The target is an HTH arsR-type domain-containing protein from Eubacteriales: MLEAETTDSLSKLFKVLGDPTRIKILWALNVHDLCVLDICEVLGMTKSAVSHQLGTLKEAKLVKARREGKEVYYSLDDEHVKEIFETGIVHVSHRCKADF

The starting binder is an antibody Fv, made of a heavy (VH) and a light (VL) variable domain: VH: QITLKESGPTLVKPTQTLTLTCTFSGFSLDDSGRSLSWIRQPPGKALEWLASILSGDLKTYNPSLKSRLTVTKDTSKNQVVLTMTNMDPVDTATYYCARVELGSFAYWGQGTLVTVSS VL: DIQMTQSPSSLSTSVGDRVTITCRASQDINDDLAWYQQKPGKAPKLLIYDATSLQSGVASRFSGSGSGTDFTFTISSLQPEDVATYFCQQHSFGLRTFGQGTKLEIK

In silico complex, binder last:
Amino acid sequence: MLEAETTDSLSKLFKVLGDPTRIKILWALNVHDLCVLDICEVLGMTKSAVSHQLGTLKEAKLVKARREGKEVYYSLDDEHVKEIFETGIVHVSHRCKADF
Amino acid sequence: QITLKESGPTLVKPTQTLTLTCTFSGFSLDDSGRSLSWIRQPPGKALEWLASILSGDLKTYNPSLKSRLTVTKDTSKNQVVLTMTNMDPVDTATYYCARVELGSFAYWGQGTLVTVSS
Amino acid sequence: DIQMTQSPSSLSTSVGDRVTITCRASQDINDDLAWYQQKPGKAPKLLIYDATSLQSGVASRFSGSGSGTDFTFTISSLQPEDVATYFCQQHSFGLRTFGQGTKLEIK
């Protein structure tokens, strides 16, 4: 039996991952650390929309932020986030050729 | 000190492929959040953004020109290369490379004039 | 595609005068707007980023204001070295487009 705290945390994690826009942001960050404006450029999104989504991802501990000079950069929070994402890609693909 | 310099041919014939190189110093494209862009300016006309190359070899292109453009980088040589196919006289312009900082083009090369004519 | 319309297309005024140039975006770009100065034969120089922020090393007589679709660039007291063409540029939605420019001259 999963502990109640673990069940709640896992449920929240999957709810956050269940959004196509957040999946695209996580994919971009899987390629490299990016600032908000880089994510906007890659995905064709507004600064406010990207910032909102990053806030949700950060609260869920899927991404982390760091400051370098005047810029703030985002990255995947840890290697487990990358593995969850890549495993999900393999599961939805019957070719087993995901390149994450 | 950050510097950028464009190099390549000054005269190209219609239908040929243009290749321009931006050589930069004072930063590395291996570092997070470093990006370079190509911008052109036809004589007496507005600037037009062409392409950007970001960290992780991520690339973005002006949608109206995307089929003609390729941008690549060689971080060991501190170079970014723009290739533009099927050149036409309307592509005559000064071509610049520039570095983005906080969303805007903070550093510019001197530019190189490319003339497309028979 | 987001179009940027500048006005006026040219302006002639006196040293010491206040100069105002406007840009209008075809849709809401929030504050994703920069202003550049370009002298003949030279690359553009960034003056203002994020609509209102002064770039490092740029004189305090230059300023920007506005958000959404309407933006204003101001020189509080025109100096002889400010003769140039001025461009706005937006970077919203992952795209970058420039205004057609305003040529500034001293009479």
């Amino acid at each position: 039996m999963l502990e109640a705290e673990t069940t709640d945390s896992l449920s929240k994690l999957f709810k956050v991952l269940g959004d196509p826009t957040r999946i695209k942001i996580l994919w971009a960050l899987n390629v490299h650390d990016l600032c908000v404006l880089d994510i906007c450029e890659v995905l064709g999104m507004t600064k406010s929309a990207v910032s909102h989504q990053l806030g949700t991802l950060k609260e869920a501990k899927l991404v982390k932020a760091r400051r370098e000079g005047k810029e703030v950069y985002y990255s995947l929070d840890d290697e487990h986030v990358k593995e969850i994402f890549e495993t999900g890609i393999v599961h939805v693909s019957h070719r087993c050729k995901a390149d994450f | 000190q950050i510097t950028l310099k464009e190099s390549g041919p000054t005269l190209v014939k219609p239908t040929q492929t243009l290749t321009l190189t931006c050589t930069f110093s004072g930063f590395s494209l291996d570092d997070s959040g470093r990006s370079l862009s190509w911008i052109r300016q036809p004589p007496g006309k507005a600037l037009e953004w062409l392409a950007s190359i970001l960290s992780g070899d991520l690339k973005t292109y002006n949608p109206s020109l995307k089929s003609r453009l390729t941008v690549t980088k060689d971080t060991s040589k501190n170079q970014v290369v723009l290739t533009m196919t099927n050149m036409d006289p309307v592509d005559t312009a000064t071509y610049y490379c520039a570095r983005v900082e906080l969303g805007s083009f903070a550093y510019w090369g001197q530019g190189t004039l490319v003339t497309v004519s028979s | 595609d987001i179009q940027m319309t500048q006005s006026p297309s040219s302006l002639s005024t006196s040293v010491g005068d206040r100069v105002t140039i406007t840009c209008r975006a075809s849709q809401d770009i929030n504050d994703d707007l920069a202003w550049y100065q370009q002298k003949p034969g030279k690359a553009p120089k960034l003056l203002i980023y994020d609509a209102t922020s002064l770039q490092s090393g740029v004189a305090s007589r230059f300023s920007g204001s506005g958000s959404g679709t309407d933006f204003t660039f101001t020189i509080s007291s025109l100096q002889p070295e400010d003769v140039a063409t001025y461009f706005c540029q937006q970077h919203s939605f992952g795209l970058r487009t420039f205004g057609q420019g305003t040529k500034l001259e001293i009479k």

Residues are numbered sequentially along each chain. At the starting site, target E41 takes hydrogen bonds from VH S52 and T60 and forms a salt bridge with VL R96. VH L58 rests on a hydrophobic patch made of target V31, L34 and V42, while VL D31 and D32 pair with the positive charge of target K47. VH L102 reaches target K70 and E71.

Each mutant is built on the best design so far and compared with it, and only improvements are carried forward. The structures are modeled, so read every effect on binding as a prediction rather than a measurement.

Is T to L at VH position 60 deleterious to binding? Prediction: yes, it is deleterious. This CDR-H2 threonine both touches target E41 and hydrogen bonds to it. Leucine has no hydroxyl to offer the carboxylate, which may explain the loss, though the mutant cannot be placed reliably on the target.

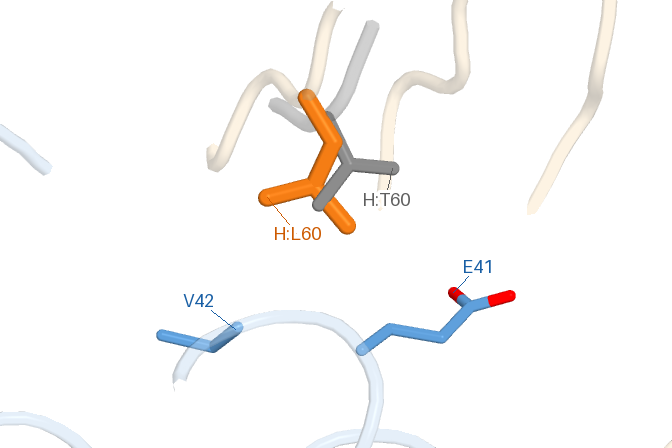
T to L at VH position 60, with the old side chain in gray, the new one in orange, and target E41 and V42 in blue. Only one of the repeated predictions is pictured each time, with dashes for its possible hydrogen bonds; the text follows the consensus of the predictions, so the two can differ.

Does S to A at VH position 32 reduce affinity? Prediction: no, affinity seems steady. In CDR-H1, the serine hydrogen bonds to target D33 and R66 and leans on Y73. Alanine gives up those bonds but sits against target D33 and Y73, and its backbone bonds to Y73. The trade appears even, and serine stays.

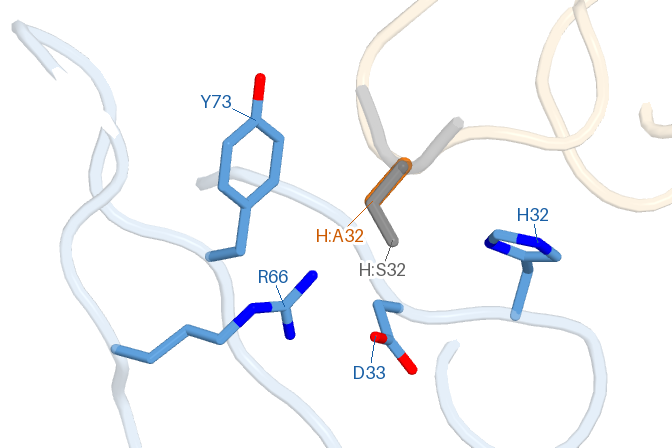
S to A at VH position 32, beside target H32, D33, R66 and Y73.

Does L to Y at VH position 54 do anything to binding at all? Prediction: yes, it weakens it. The CDR-H2 leucine lies against D38 on a target helix. Tyrosine's larger, rigid ring may fit poorly there, but there is no trustworthy model of the complex to confirm that.

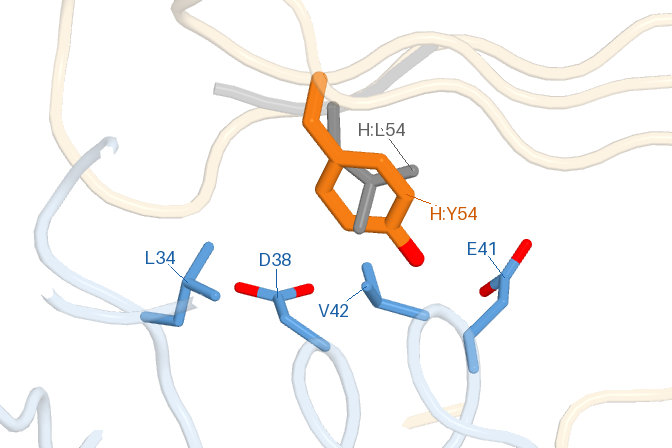
L to Y at VH position 54, near target L34, D38, E41 and V42.

Does the antibody bind better with L to N at VH position 54? Prediction: no, far worse. Asparagine puts a polar amide where leucine met target D38, and its own contacts are uncertain. Taken with the tyrosine result, this suggests that the position suits a medium-sized nonpolar side chain, even beside an acidic residue.

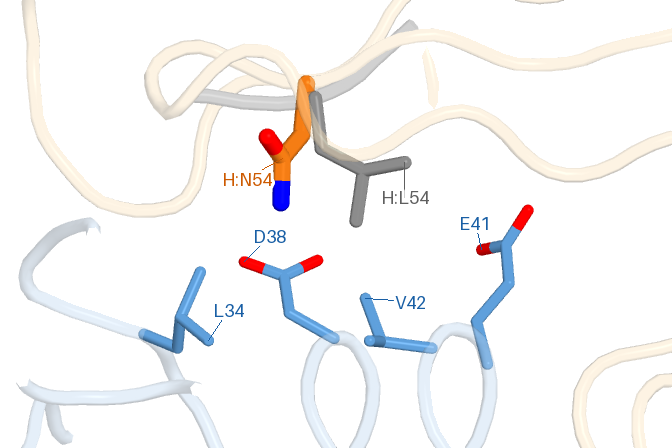
L to N at VH position 54, laid onto the earlier design's pose, with target L34, D38, E41 and V42.

Is S to M at VH position 55 deleterious to binding? Prediction: yes, deleterious. This small CDR-H2 serine sits against H32 in a target loop. Methionine may be too long for the space, although the modeling settles on no clear binding arrangement.

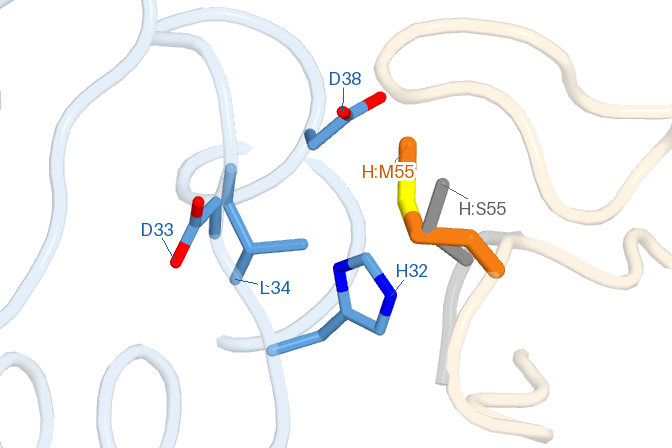
S to M at VH position 55, with target H32, D33, L34 and D38.

Does Y to E at VL position 49 reduce affinity? Prediction: no, it seems unchanged. This framework tyrosine only grazes target K70, and glutamate finds no lasting contact despite its complementary charge. Elsewhere, VL D31 loses its salt bridge to target K47, while VL S92 gains a backbone-to-backbone hydrogen bond with that lysine and VH T60 meets target V42. These shifts may cancel out, and tyrosine remains.

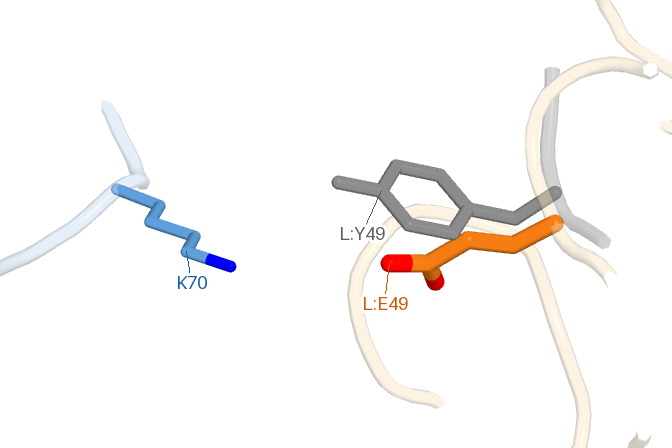
Y to E at VL position 49, near target K70.

Does T to Y at VH position 60 have any effect on binding? Prediction: yes, it weakens it greatly. Tyrosine has a hydroxyl, as threonine does, but holds it much farther from the backbone. No dependable pose emerges, so we can only infer that the ring cannot reproduce threonine's close fit and hydrogen bond with target E41.

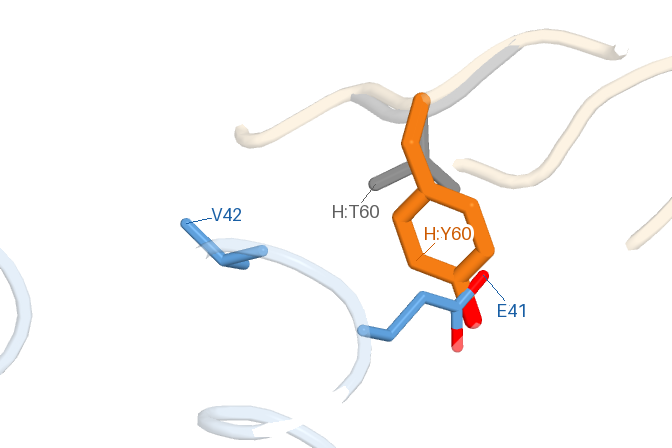
T to Y at VH position 60, laid onto the earlier design's pose, with target E41 and V42.

Does the antibody bind better with R to H at VL position 96? Prediction: no, worse. Arginine reaches from CDR-L3 to form the salt bridge with target E41. Histidine is shorter and mostly uncharged at neutral pH, so it probably cannot sustain that pairing, though the mutant's placement is unresolved.

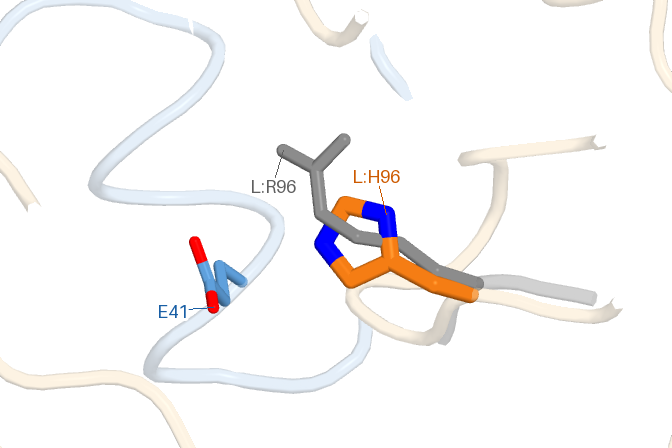
R to H at VL position 96, beside target E41.

Is S to V at VH position 55 deleterious to binding? Prediction: no, it is advantageous. Valine keeps serine's contact with target H32, and may suit it by adding nonpolar surface without methionine's length. VH S32 also gains contact with target L34 and hydrogen bonds to D38 and the backbone of C35, while VH L102 loses its backbone hydrogen bond to target E71. Part of the benefit may therefore be indirect. This mutant becomes the best design so far.

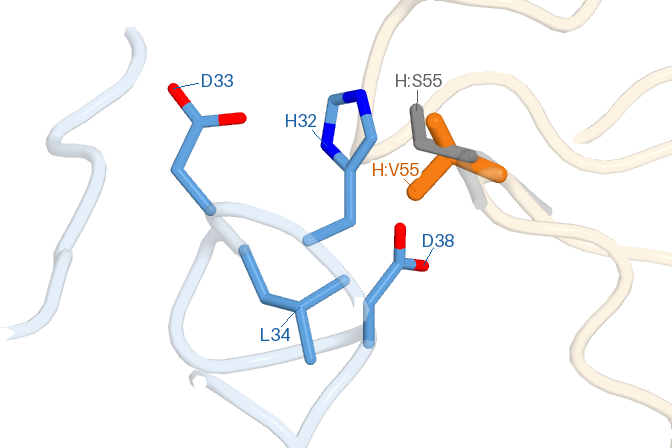
S to V at VH position 55, with target H32, D33, L34 and D38.

Does G to S at VH position 33 reduce affinity? Prediction: yes, affinity seems to decrease. This CDR-H1 glycine bonds to target D38 through its backbone. Serine also bonds to D38 and adds contact with target Y73, but neighboring VH S32 loses its hold on target L34, C35 and D38. The added side chain appears to cost more next door than it earns.

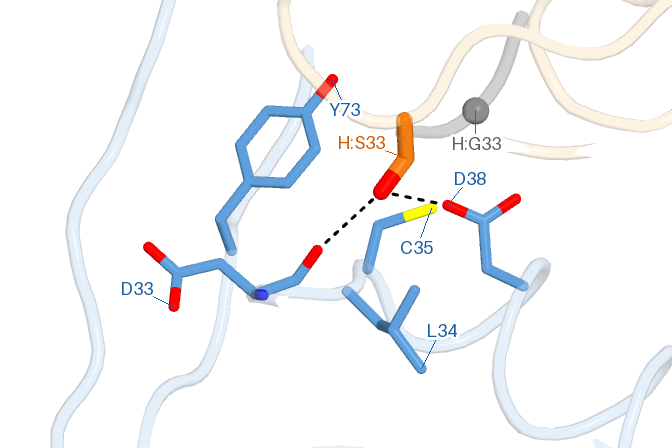
G to S at VH position 33, among target D33, L34, C35, D38 and Y73.

Does F to K at VL position 93 do anything to binding? Prediction: yes, it strengthens it. The CDR-L3 phenylalanine contacts target T46, whereas lysine lies along G44, M45 and T46 of the same target loop. No salt bridge appears, so the gain plausibly comes from a flexible chain following the loop more closely than a rigid ring can. VL K93 joins VH V55 in the best design so far.

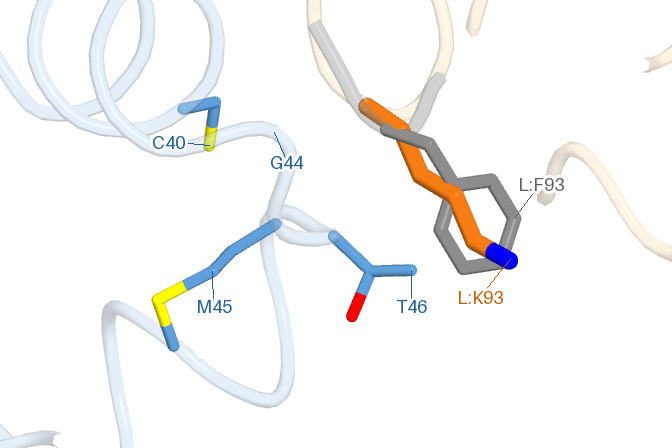
F to K at VL position 93, with target C40, G44, M45 and T46.

Does the antibody bind better with G to P at VL position 94? Prediction: no, far worse. Glycine just brushes target C40 and E41, and proline makes fuller contact with target E41 and G44. However, VL K93 comes away from target G44 and M45, and VL D31 loses its salt bridge to target K47. Proline's restricted backbone may force CDR-L3 into a less suitable shape.

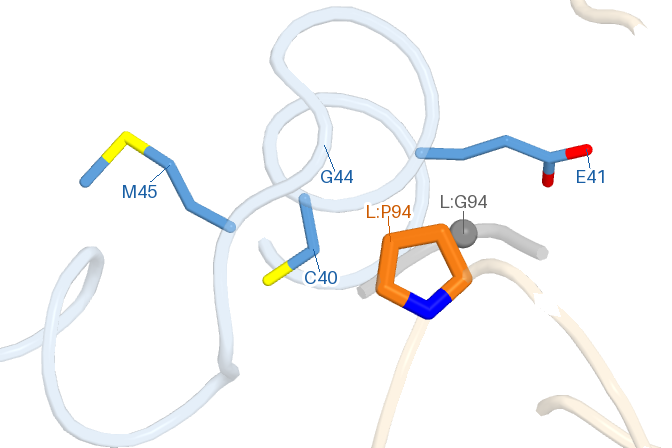
G to P at VL position 94, near target C40, E41, G44 and M45.

Is T to L at VH position 60 deleterious with VH V55 and VL K93 in place? Prediction: yes, severely so. Leucine touches target E41 and V42, but threonine's hydrogen bond to E41 is gone. That glutamate also loses its bond with VH S52 and its contact with VH L54. Extra hydrophobic contact seems a poor substitute for this polar network.

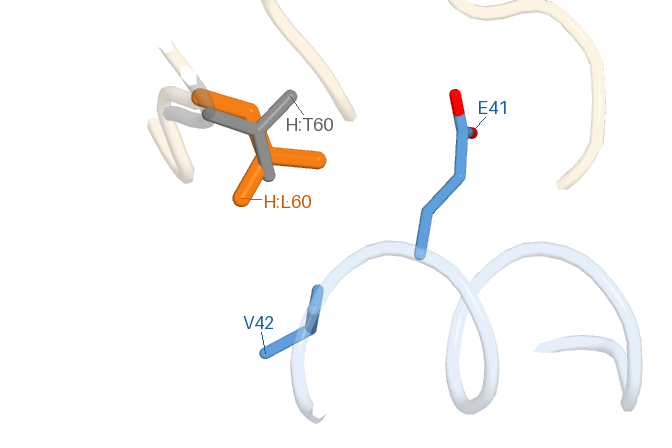
T to L at VH position 60, beside target E41 and V42.

Does S to M at VH position 32 reduce affinity? Prediction: yes, it seems to fall. In the best design so far, serine nestles against target L34 and Y73 and bonds to D38 and the C35 backbone. Methionine manages only a glancing touch on Y73, and VL K93 loses contact with target G44. Since alanine is tolerated in the starting design, bulk may matter as well as the missing hydroxyl.

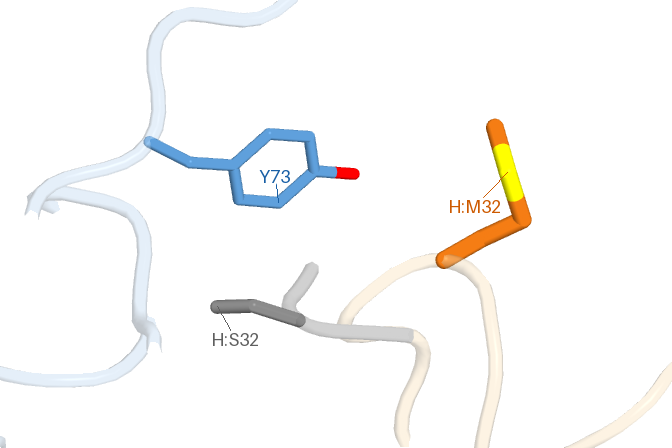
S to M at VH position 32, with the old binder laid onto the new pose beside target Y73.

Does D to Y at VL position 32 change binding at all? Prediction: yes, it weakens it sharply. This CDR-L1 aspartate lies against target K47 and forms a salt bridge with it. Tyrosine removes the charge and adds bulk. Either could be responsible, and the modeled complex is too uncertain to separate them.

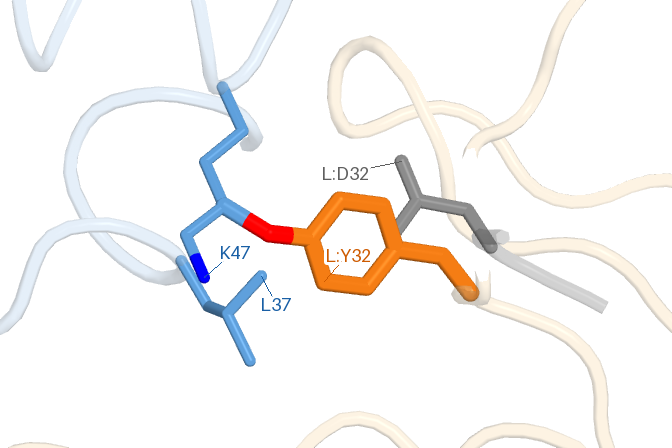
D to Y at VL position 32, with target L37 and K47.

Does the antibody bind better with L to F at VH position 58? Prediction: yes, better. Phenylalanine keeps this CDR-H2 leucine's contacts with target V31, L34 and V42, and extends to W27 and A28 on a target helix. The patch apparently has room for a ring that covers more of its hydrophobic surface. The mutation is carried forward.

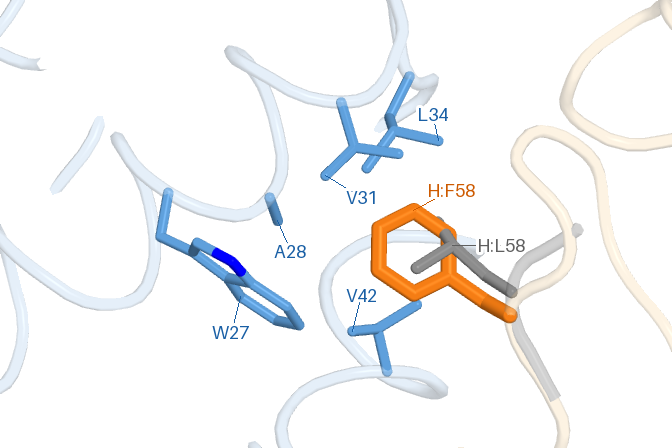
L to F at VH position 58, among target W27, A28, V31, L34 and V42.

Is G to E at VH position 56 deleterious to binding? Prediction: yes, deleterious. This CDR-H2 glycine hardly reaches target V31 and H32, while glutamate rests against both, so the contacts alone do not explain the result. The loop may need glycine's backbone freedom, or a charge may be costly beside the hydrophobic patch.

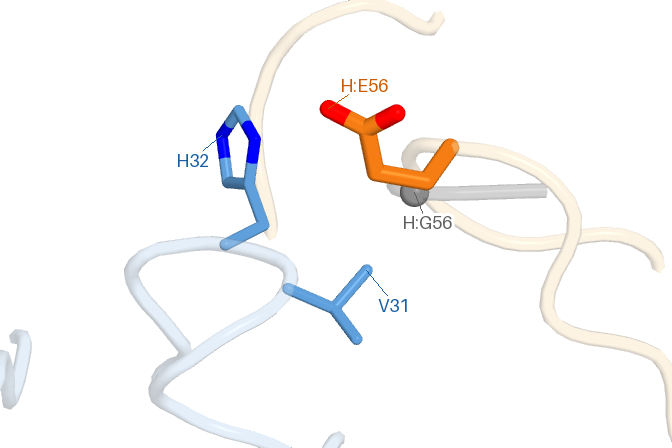
G to E at VH position 56, beside target V31 and H32.

The best design overall combines S to V at VH position 55, L to F at VH position 58 and F to K at VL position 93. It is predicted to bind far better than the start, and its interface is modeled with confidence.

Its sequence is: VH: QITLKESGPTLVKPTQTLTLTCTFSGFSLDDSGRSLSWIRQPPGKALEWLASILVGDFKTYNPSLKSRLTVTKDTSKNQVVLTMTNMDPVDTATYYCARVELGSFAYWGQGTLVTVSS VL: DIQMTQSPSSLSTSVGDRVTITCRASQDINDDLAWYQQKPGKAPKLLIYDATSLQSGVASRFSGSGSGTDFTFTISSLQPEDVATYFCQQHSKGLRTFGQGTKLEIK

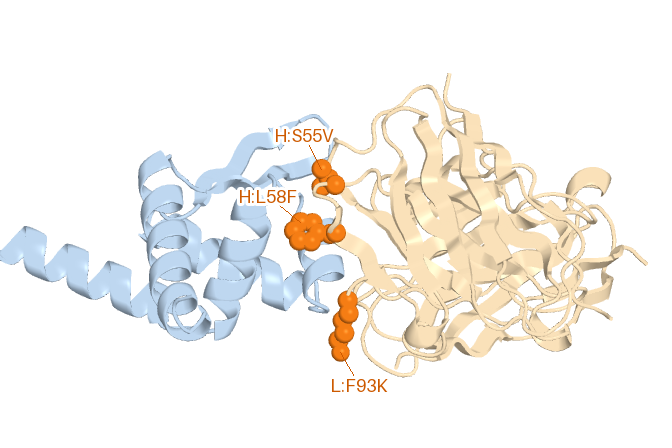
The whole final complex, with the target in pale blue, the binder in pale orange and the side chains that differ from the start as orange spheres.

For this target, the predictions favor polar anchors with well-fitted packing around them. Target E41 is best served by short hydroxyl side chains at VH 52 and 60 and arginine at VL 96, and target K47 by aspartates at VL 31 and 32. Small residues at VH 32 and 33, serine and glycine, let CDR-H1 hydrogen bond to target D38.

For packing, they favor an aromatic ring at VH 58 on the hydrophobic patch, compact valine at VH 55 against target H32, leucine at VH 54 over target D38 and E41, and a flexible lysine at VL 93 along target G44 to T46. They argue against replacing VH T60, VL R96 or VL D32 with residues that lack the same reach and polarity, putting tyrosine or asparagine at VH 54, or placing long side chains at VH 32 or 55. They also favor keeping the glycines at VH 33, VH 56 and VL 94, where each replacement tried adds local contact yet lowers predicted binding.